The target was a bacterial benzoylsuccinyl-CoA thiolase, possibly represented here by a single domain. Its binding site consisted largely of β-strands and their adjoining loops.

Target sequence: MGGSTVANEQKTRVAAQEGWFVVDEKPRLIGLHDASSGSYFFPKDVSIVRAPGHAEAELKEVELSQTGKLWSYTTNHYQPPEPYVSPDPFVPYTVAAVELTKERMVVLGQLAAGVDPATLEVGQEMELVLGTLYEDDEHEYVVWNWRPTGAEAA

The starting design was a 72-residue minibinder: GIIFFNAGYRLKDKDFAKAQLDESEEELEEYKKKYNSPEIELLLKLVKEMKKKVEEDDDGDYNVVVNVYPLH

Predicted starting complex, target first:
């Protein structure tokens, strides 16, 4: 078993998509809010569809709620047959749609590693966490995930 | 190849929300013809569930639009 330089200096964690969320111990999504309409938008890129009648100057960056209720989820188990080209080893993944109660909008994210989708129940409280999307030699690229509130980290 | 399934916003107009969800569904069906991706089938399922919930919601504060982000 390896010695002192355990093969792994921890890599620097960086956002896989800069500007859409905060990378820290309590991750937070960054969206837009229009006080005149009460509408929220995510991600914060202003090229995203806006509510009718809004002027660009009315939108303010805000951090969105870190918890919400599981609205729906689905697991992708297979690749379609030819002519569709499948990625490298296909790994089933689950996408959770979580409704942020304050914002009353649904935000999608992958289910956190280590959570068994068979244990999910619609309506249960979910919390935002970071998960590794991929790595290279110098960096670990992270993206937001959802997991049931109070679940132990995998 | 990474696909983010991102977007939502709150709409106060039920008819407009339904129209946005119909448009999203139509766009996903067109993508499905070109790509036949399991991700598109998953998003279609979610949009259909959202349309059902918008139809059942009687308060004046509606609700969710899903935008598809095909990413590299």
């Amino acid at each position: 078993m390896g010695g002192s330089t355990v093969a792994n200096e921890q890599k620097t964690r960086v956002a896989a998509q800069e500007g859409w969320f905060v990378v820290d111990e309590k991750p937070r999504l960054i969206g837009l809010h229009d006080a005149s309409s009460g509408s929220y938008f995510f991600p914060k890129d202003v090229s995203i569809v806006r509510a009718p009648g809004h002027a660009e100057a009315e939108l303010k960056e805000v951090e969105l709620s870190q918890t919400g209720k599981l609205w729906s989820y689905t697991t992708n188990h297979y690749q379609p047959p030819e002519p569709y080209v499948s990625p490298d080893p296909f790994v089933p993944y689950t996408v959770a749609a979580v409704e942020l109660t304050k914002e009353r909008m649904v935000v999608l994210g992958q289910l956190a590693a280590g959570v068994d989708p068979a244990t999910l129940e619609v309506g249960q409280e979910m919390e935002l966490v970071l998960g590794t999307l991929y790595e290279d030699d110098e960096h670990e690229y992270v993206v937001w995930n959802w997991r049931p509130t109070g679940a132990e980290a995998a | 190849g990474i696909i983010f399934f991102n977007a939502g916003y709150r709409l106060k107009d039920k008819d407009f929300a339904k129209a946005q969800l119909d448009e999203s569904e139509e766009e996903l069906e067109e993508y499905k013809k070109k790509y036949n991706s399991p991700e598109i089938e998953l998003l279609l399922k979610l949009v259909k569930e959202m349309k059902k919930k918008v139809e059942e919601d009687d308060d004046g504060d509606y609700n969710v639009v899903v935008n598809v982000y095909p990413l590299h």

All structures and effects on binding were computed by a predictive model, and none was measured. Each mutant was built from, and compared with, the best design so far, termed the reference.

## Phe16 and Glu39

The first mutant carried tyrosine in place of Phe16, which lay against the target's Pro52, and lysine in place of Glu39, which grazed its Asn76 and Tyr93. Our model estimated that binding was essentially unchanged. Tyrosine preserved the ring contact with Pro52, while lysine rested on the target's Tyr93 and Val95.

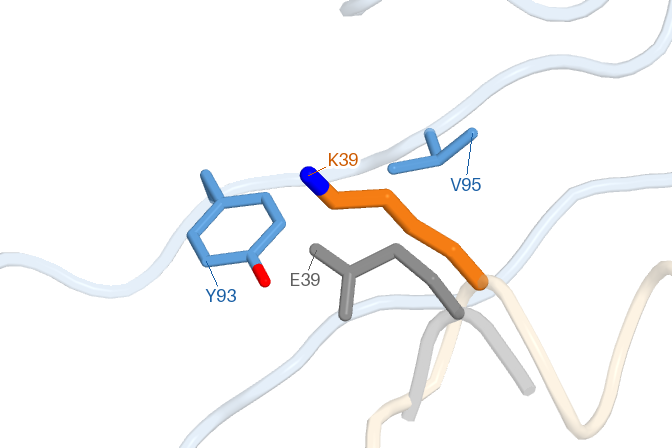
Lysine in place of Glu39 near the target's Tyr93 and Val95, with the old side chain gray, the new one orange and target residues blue. Dashes in these pictures mark polar contacts in a single prediction; only those that persist from model to model count as bonds in the text.

## Tyr9 and Lys12

Lysine in place of Tyr9, which contacted the target's Phe41 and Val49, was paired with arginine in place of Lys12, which skimmed its Ser37. The complex was predicted to form about as readily. Both new residues made little contact, suggesting that the ring at position 9 was dispensable here.

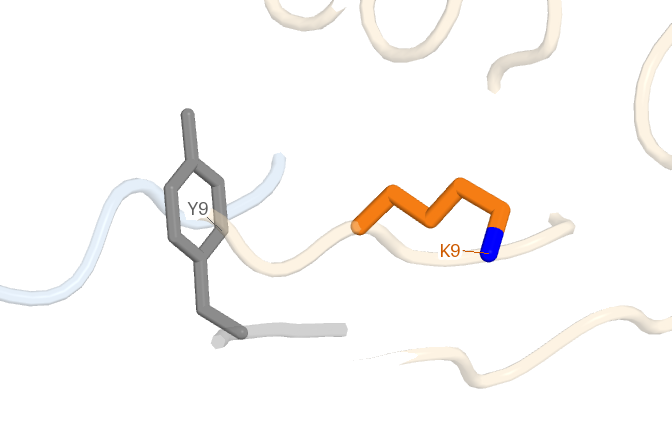
Lysine in place of Tyr9, with no target residue close enough to be drawn.

## Asn36 and Leu42

This mutant had aspartate in place of Asn36, which lacked a stable contact, and isoleucine in place of Leu42, which sat on the target's Thr74 and Val95. The predicted interaction was left much as it was. Aspartate only brushed the target's Pro81; isoleucine, similarly hydrophobic to leucine, kept both contacts and added Tyr73 and Leu108.

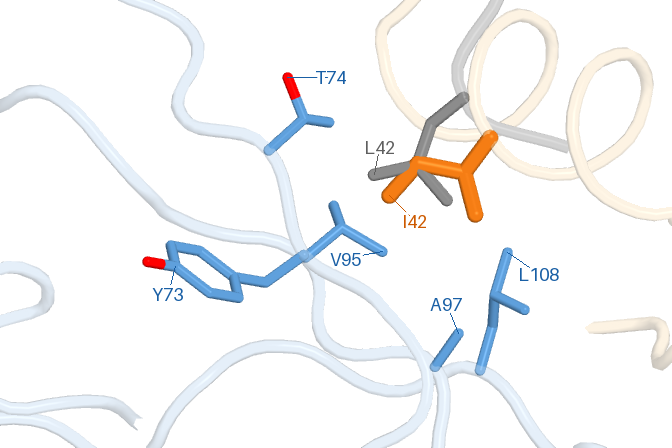
Isoleucine in place of Leu42, beside the target's Tyr73, Thr74, Val95 and Leu108.

## Leu11 and Lys53

Phenylalanine in place of Leu11 and methionine in place of Lys53 altered residues touching the target's Pro52 and Trp71, respectively. With these edits, modelled binding stayed level. Phenylalanine still met Pro52, whereas methionine left Trp71, a contact that apparently mattered little.

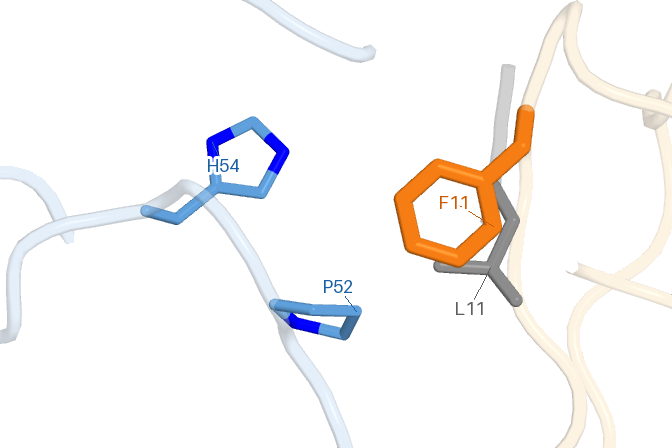
Phenylalanine in place of Leu11, near the target's Pro52 and His54.

## Pro38 and Val66

Alanine in place of Pro38, which lay on the target's Asn76 and Pro80, accompanied arginine in place of Val66, which had no lasting contact. Predicted binding was better, and this mutant became the reference.

The binder shifted, and Ala38, in its second helix, met the target's Thr74, Asn76 and Val95, hydrogen bonding to Asn76 through its backbone. Removing proline frees a backbone NH and may have let the helix settle. Arg66 made no stable contact, although an indirect contribution could not be excluded.

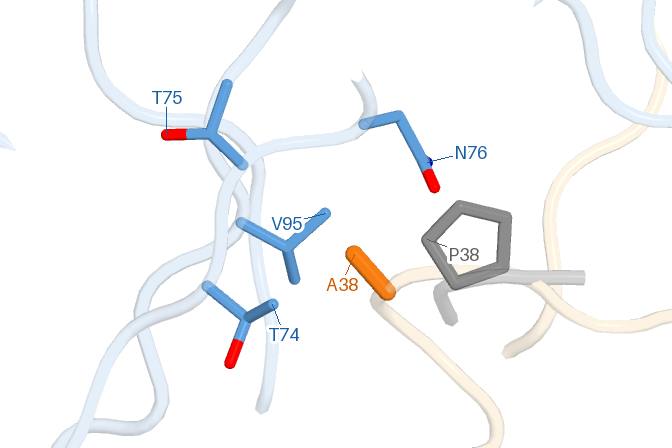
Alanine in place of Pro38, beside the target's Thr74, Asn76 and Val95.

## Gly8 and Arg10

The first strand received asparagine in place of both Gly8, which paired backbones with the target's Phe42, and Arg10, which hydrogen bonded to its Ser39 but lay near the like charge of its Arg104. Our model estimated that the pair boosted binding, and both edits were carried forward.

Asn8 kept the pairing and added contact with the target's Met105. Asn10 paired backbones with the target's Tyr40 and hydrogen bonded to the main chain of Arg104. Longer strand pairing and relief of charge repulsion were both plausible causes.

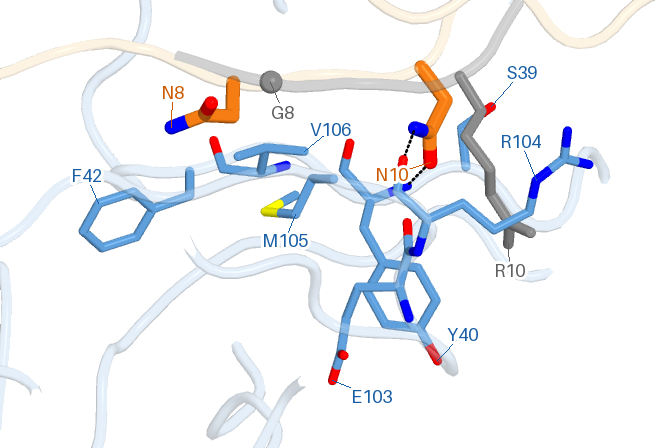
Asparagine in place of Gly8 and Arg10, alongside the target's Tyr40, Phe42, Arg104 and Met105.

## Tyr9 and Leu42

Arginine in place of Tyr9, then on the target's Phe41 and Ile48, was combined with proline in place of Leu42, which spanned its Ser72 to Thr74 and Val95. The complex was expected to form far less readily. In a different binding pose, arginine reached the target's Ser39 and Phe41, while proline lost Ser72 and Tyr73. Proline disrupts helical hydrogen bonding and was the likelier cause, since position 9 had already tolerated a positive charge.

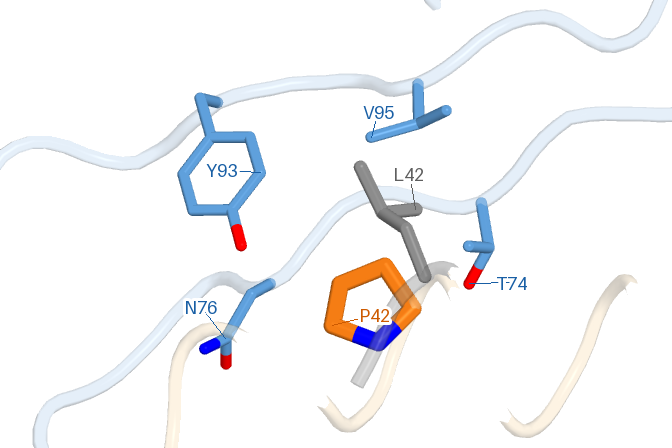
Proline in place of Leu42, near the target's Thr74, Asn76, Tyr93 and Val95.

## Leu11 and Leu42

Here alanine stood in place of Leu11, by now only loosely touching the target around Phe41, and methionine in place of Leu42, on the target's Ser72 to Thr74 and Val95. The computed interaction was about as strong. Alanine had little contact to lose, and methionine, hydrophobic and suited to helices, retained most of leucine's partners.

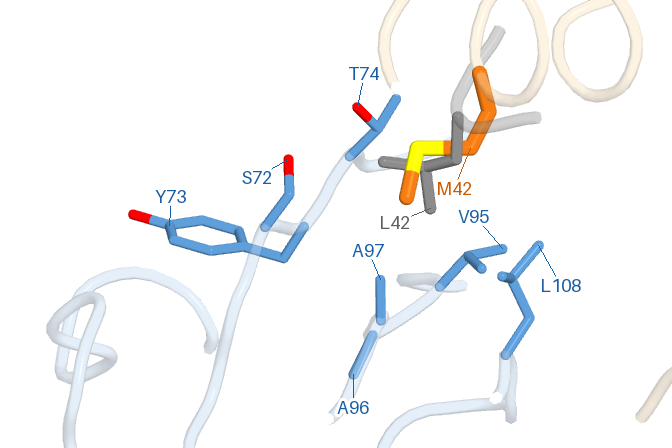
Methionine in place of Leu42, beside the target's Ser72, Tyr73 and Val95.

## Tyr9 and Leu46

The edits were methionine in place of Tyr9, which touched the target's Phe41 and Ile48, and phenylalanine in place of Leu46, which touched its Trp71 and Val106. Predicted binding held steady. Each replacement kept the same partners, suggesting that these nonpolar surfaces accepted more than one shape.

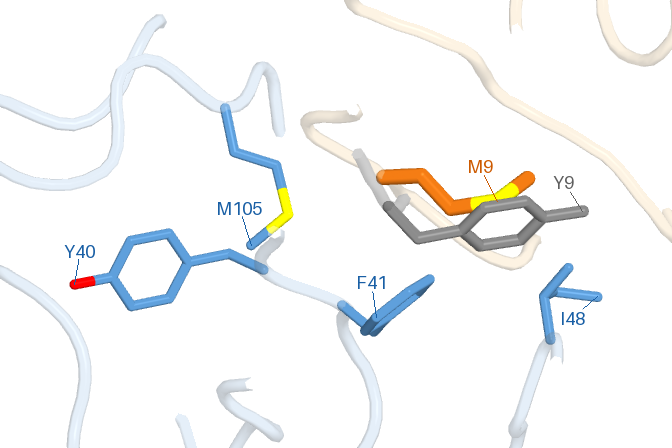
Methionine in place of Tyr9, near the target's Phe41 and Ile48.

## Leu11 and Lys12

Arginine in place of the loosely engaged Leu11 came with asparagine in place of Lys12, which rested on the target's Ser37. Under these edits, modelled binding was much worse. Arginine hydrogen bonded to the backbone of Ser37, asparagine made no persistent contact, and the shifted binder lost several N-terminal contacts. The local changes did not readily explain so large a decline.

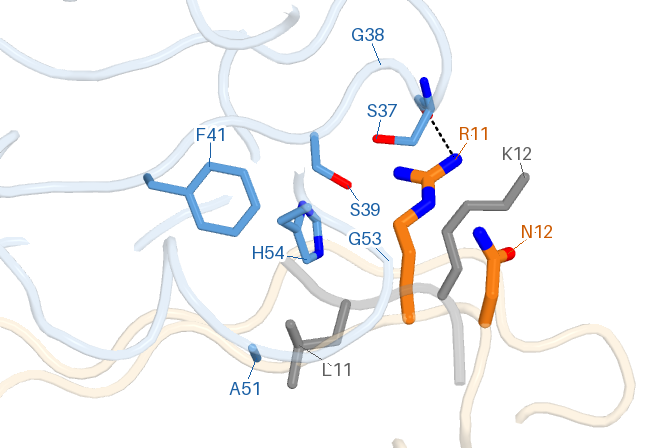
Arginine in place of Leu11 and asparagine in place of Lys12, near the target's Ser37, Ser39 and Phe41.

## Lys45 and Asn63

This mutant carried isoleucine in place of Lys45, which lay on the target's Trp71 and hydrogen bonded to its Ser72, and tryptophan in place of Asn63, which grazed its Arg104 and Met105. Our model estimated that binding diminished. Isoleucine kept only Trp71, and tryptophan lay against the target's Arg104 and Val106. The added packing may not have compensated for losing the bond to Ser72 and one from the binder's Asn10 to the target's Tyr40.

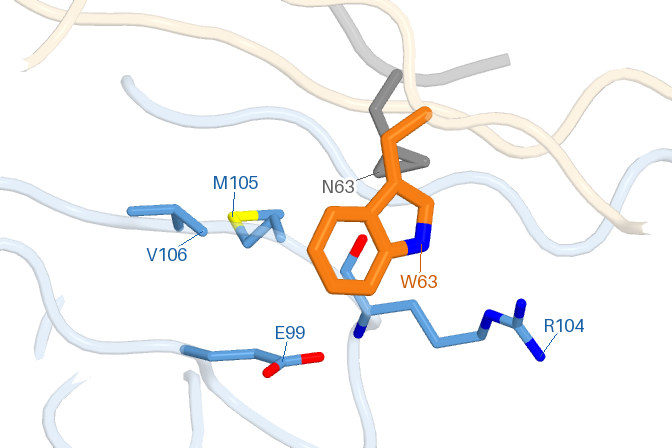
Tryptophan in place of Asn63, beside the target's Arg104, Met105 and Val106.

## Asn8 and Asp13

Tryptophan in place of Asn8, which met the target's Phe42 and Met105, was joined by leucine in place of Asp13, which touched its Pro52. The complex was predicted to form less readily. Tryptophan spread across the target's Met105 to Leu108, but leucine barely reached Pro52, and the neighbouring Asn10 lost a hydrogen bond to the target's Tyr40. Either a disturbed strand or the altered loop could have been responsible.

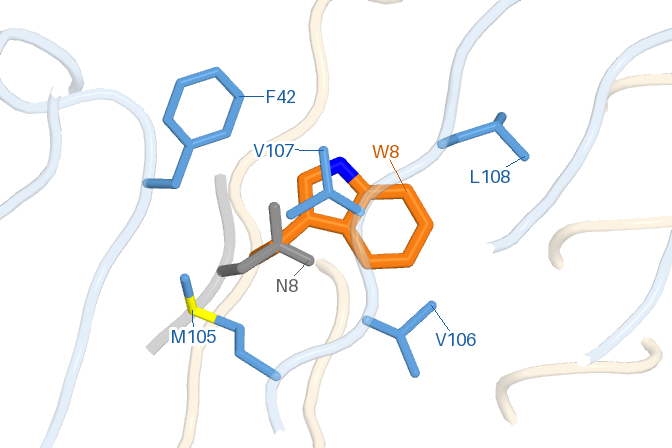
Tryptophan in place of Asn8, near the target's Phe42 and Met105 to Leu108.

## Leu11 and Glu39

Alanine in place of the lightly contacting Leu11 was now paired with leucine in place of Glu39, which hydrogen bonded to the target's Tyr93 and lay against Val95. The predicted interaction weakened sharply. Both new residues merely skimmed the target. Because Ala11 had been tolerated earlier, suspicion fell on leucine, which could not bond to the tyrosine hydroxyl. The earlier tolerance of lysine suggested a need for a long polar side chain rather than a particular charge.

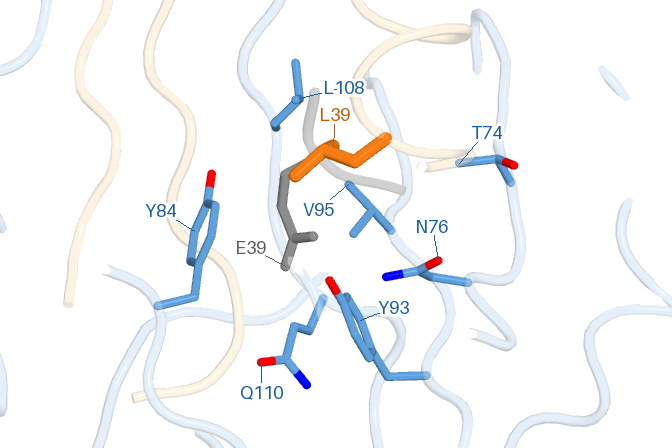
Leucine in place of Glu39, near the target's Tyr84, Tyr93, Val95 and Leu108.

## Asn8 and Ala38

Phenylalanine in place of Asn8, at the target's Phe42 and Met105, accompanied threonine in place of Ala38, at its Thr74, Asn76 and Val95. With both present, computed binding stayed about level. Phenylalanine maintained the backbone pairing and reached the target's Val106 to Leu108, so an aromatic ring could be accommodated, though without evident benefit. Threonine preserved hydrogen bonding to Asn76.

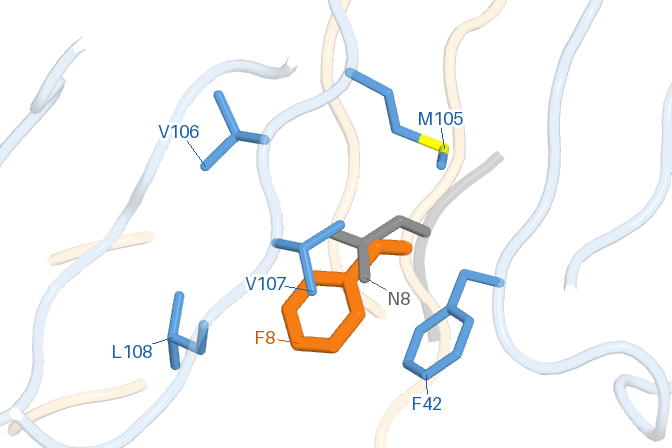
Phenylalanine in place of Asn8, beside the target's Phe42, Val106, Val107 and Leu108.

## Ile2 and Ile3

The N-terminus received methionine in place of Ile2, which touched the target's Pro83 and Tyr84, and glutamine in place of Ile3, which touched its Leu133. Predicted binding was better, making this the new reference.

In the shifted complex, Met2 lay on the target's Val95, Leu108 and Gly109, with its backbone bonded to Gln110. Gln3 took over contact with the target's Tyr84 and hydrogen bonded to the backbone of Val85. Together, a flexible hydrophobic chain and an amide probably anchored the terminus better than two branched isoleucines.

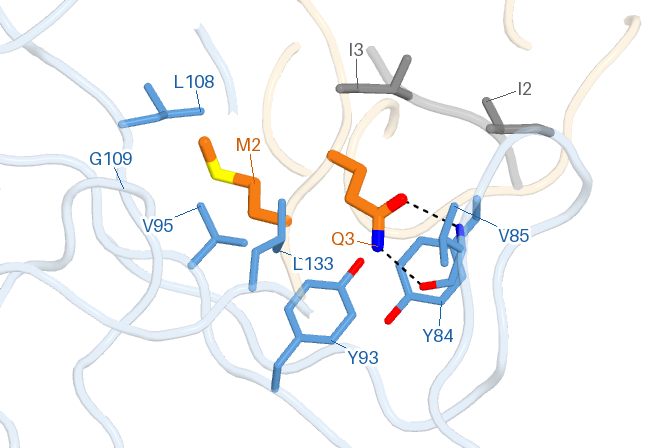
Methionine in place of Ile2 and glutamine in place of Ile3, near the target's Tyr84, Val85, Val95 and Leu108.

## Glu49 and Asn63

Tryptophan in place of Glu49, which brushed the target's Trp71, was combined with glutamate in place of Asn63, now hydrogen bonded to the target backbone at Arg104 and Val106. Our model estimated that binding diminished greatly. Tryptophan settled against Trp71, but glutamate scarcely touched Arg104, and Met2 lost part of its packing. A carboxylate cannot donate hydrogen bonds as an amide does, which may explain the decline, although the edits were not tested separately.

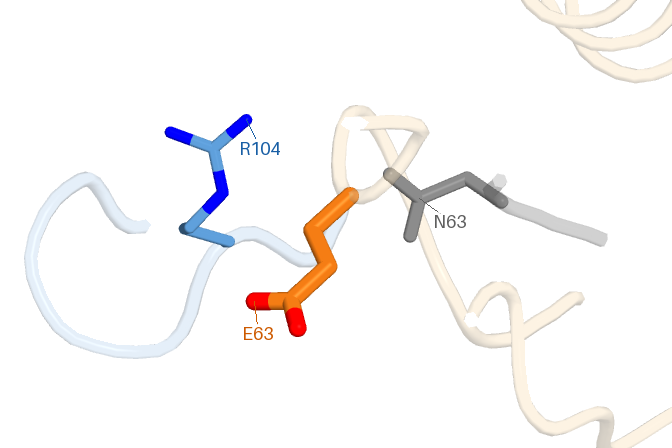
Glutamate in place of Asn63, near the target's Arg104.

## Requirements of the interface

The best design combined Met2, Gln3, Asn8, Asn10, Ala38 and Arg66. It had a confidently modelled interface and was predicted to bind far better than the starting design.

Final sequence: GMQFFNANYNLKDKDFAKAQLDESEEELEEYKKKYNSAEIELLLKLVKEMKKKVEEDDDGDYNVVRNVYPLH

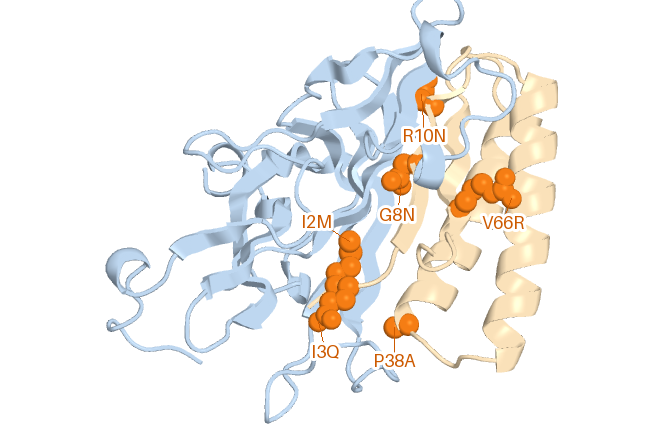
The final complex, with the target pale blue, the binder pale orange and side chains that differ from the start as orange spheres.

The predictions favored a binder strand paired with the target's Tyr40 and Phe42, with asparagines at binder positions 8, 10 and 63 bonding to exposed target backbone. At the N-terminus, they favored a flexible hydrophobic residue at position 2, against the target's Val95 and Leu108, followed by an amide reaching its Val85.

Along the second helix, they favored a small residue at 38 near the target's Asn76, and hydrophobic residues at 42 and 46 over its Val95 and Trp71. Long polar side chains were preferred at 39 and 45, facing the target's Tyr93 and Ser72. Binder position 9 was comparatively permissive.

Since every edit was made in a pair, individual attributions remained inferences. With that caveat, the predictions argued against proline in the contacting helix, arginine at position 10 beside the target's Arg104, arginine at 11 together with asparagine at 12, and the loss of hydrogen-bonding side chains at 39, 45 or 63.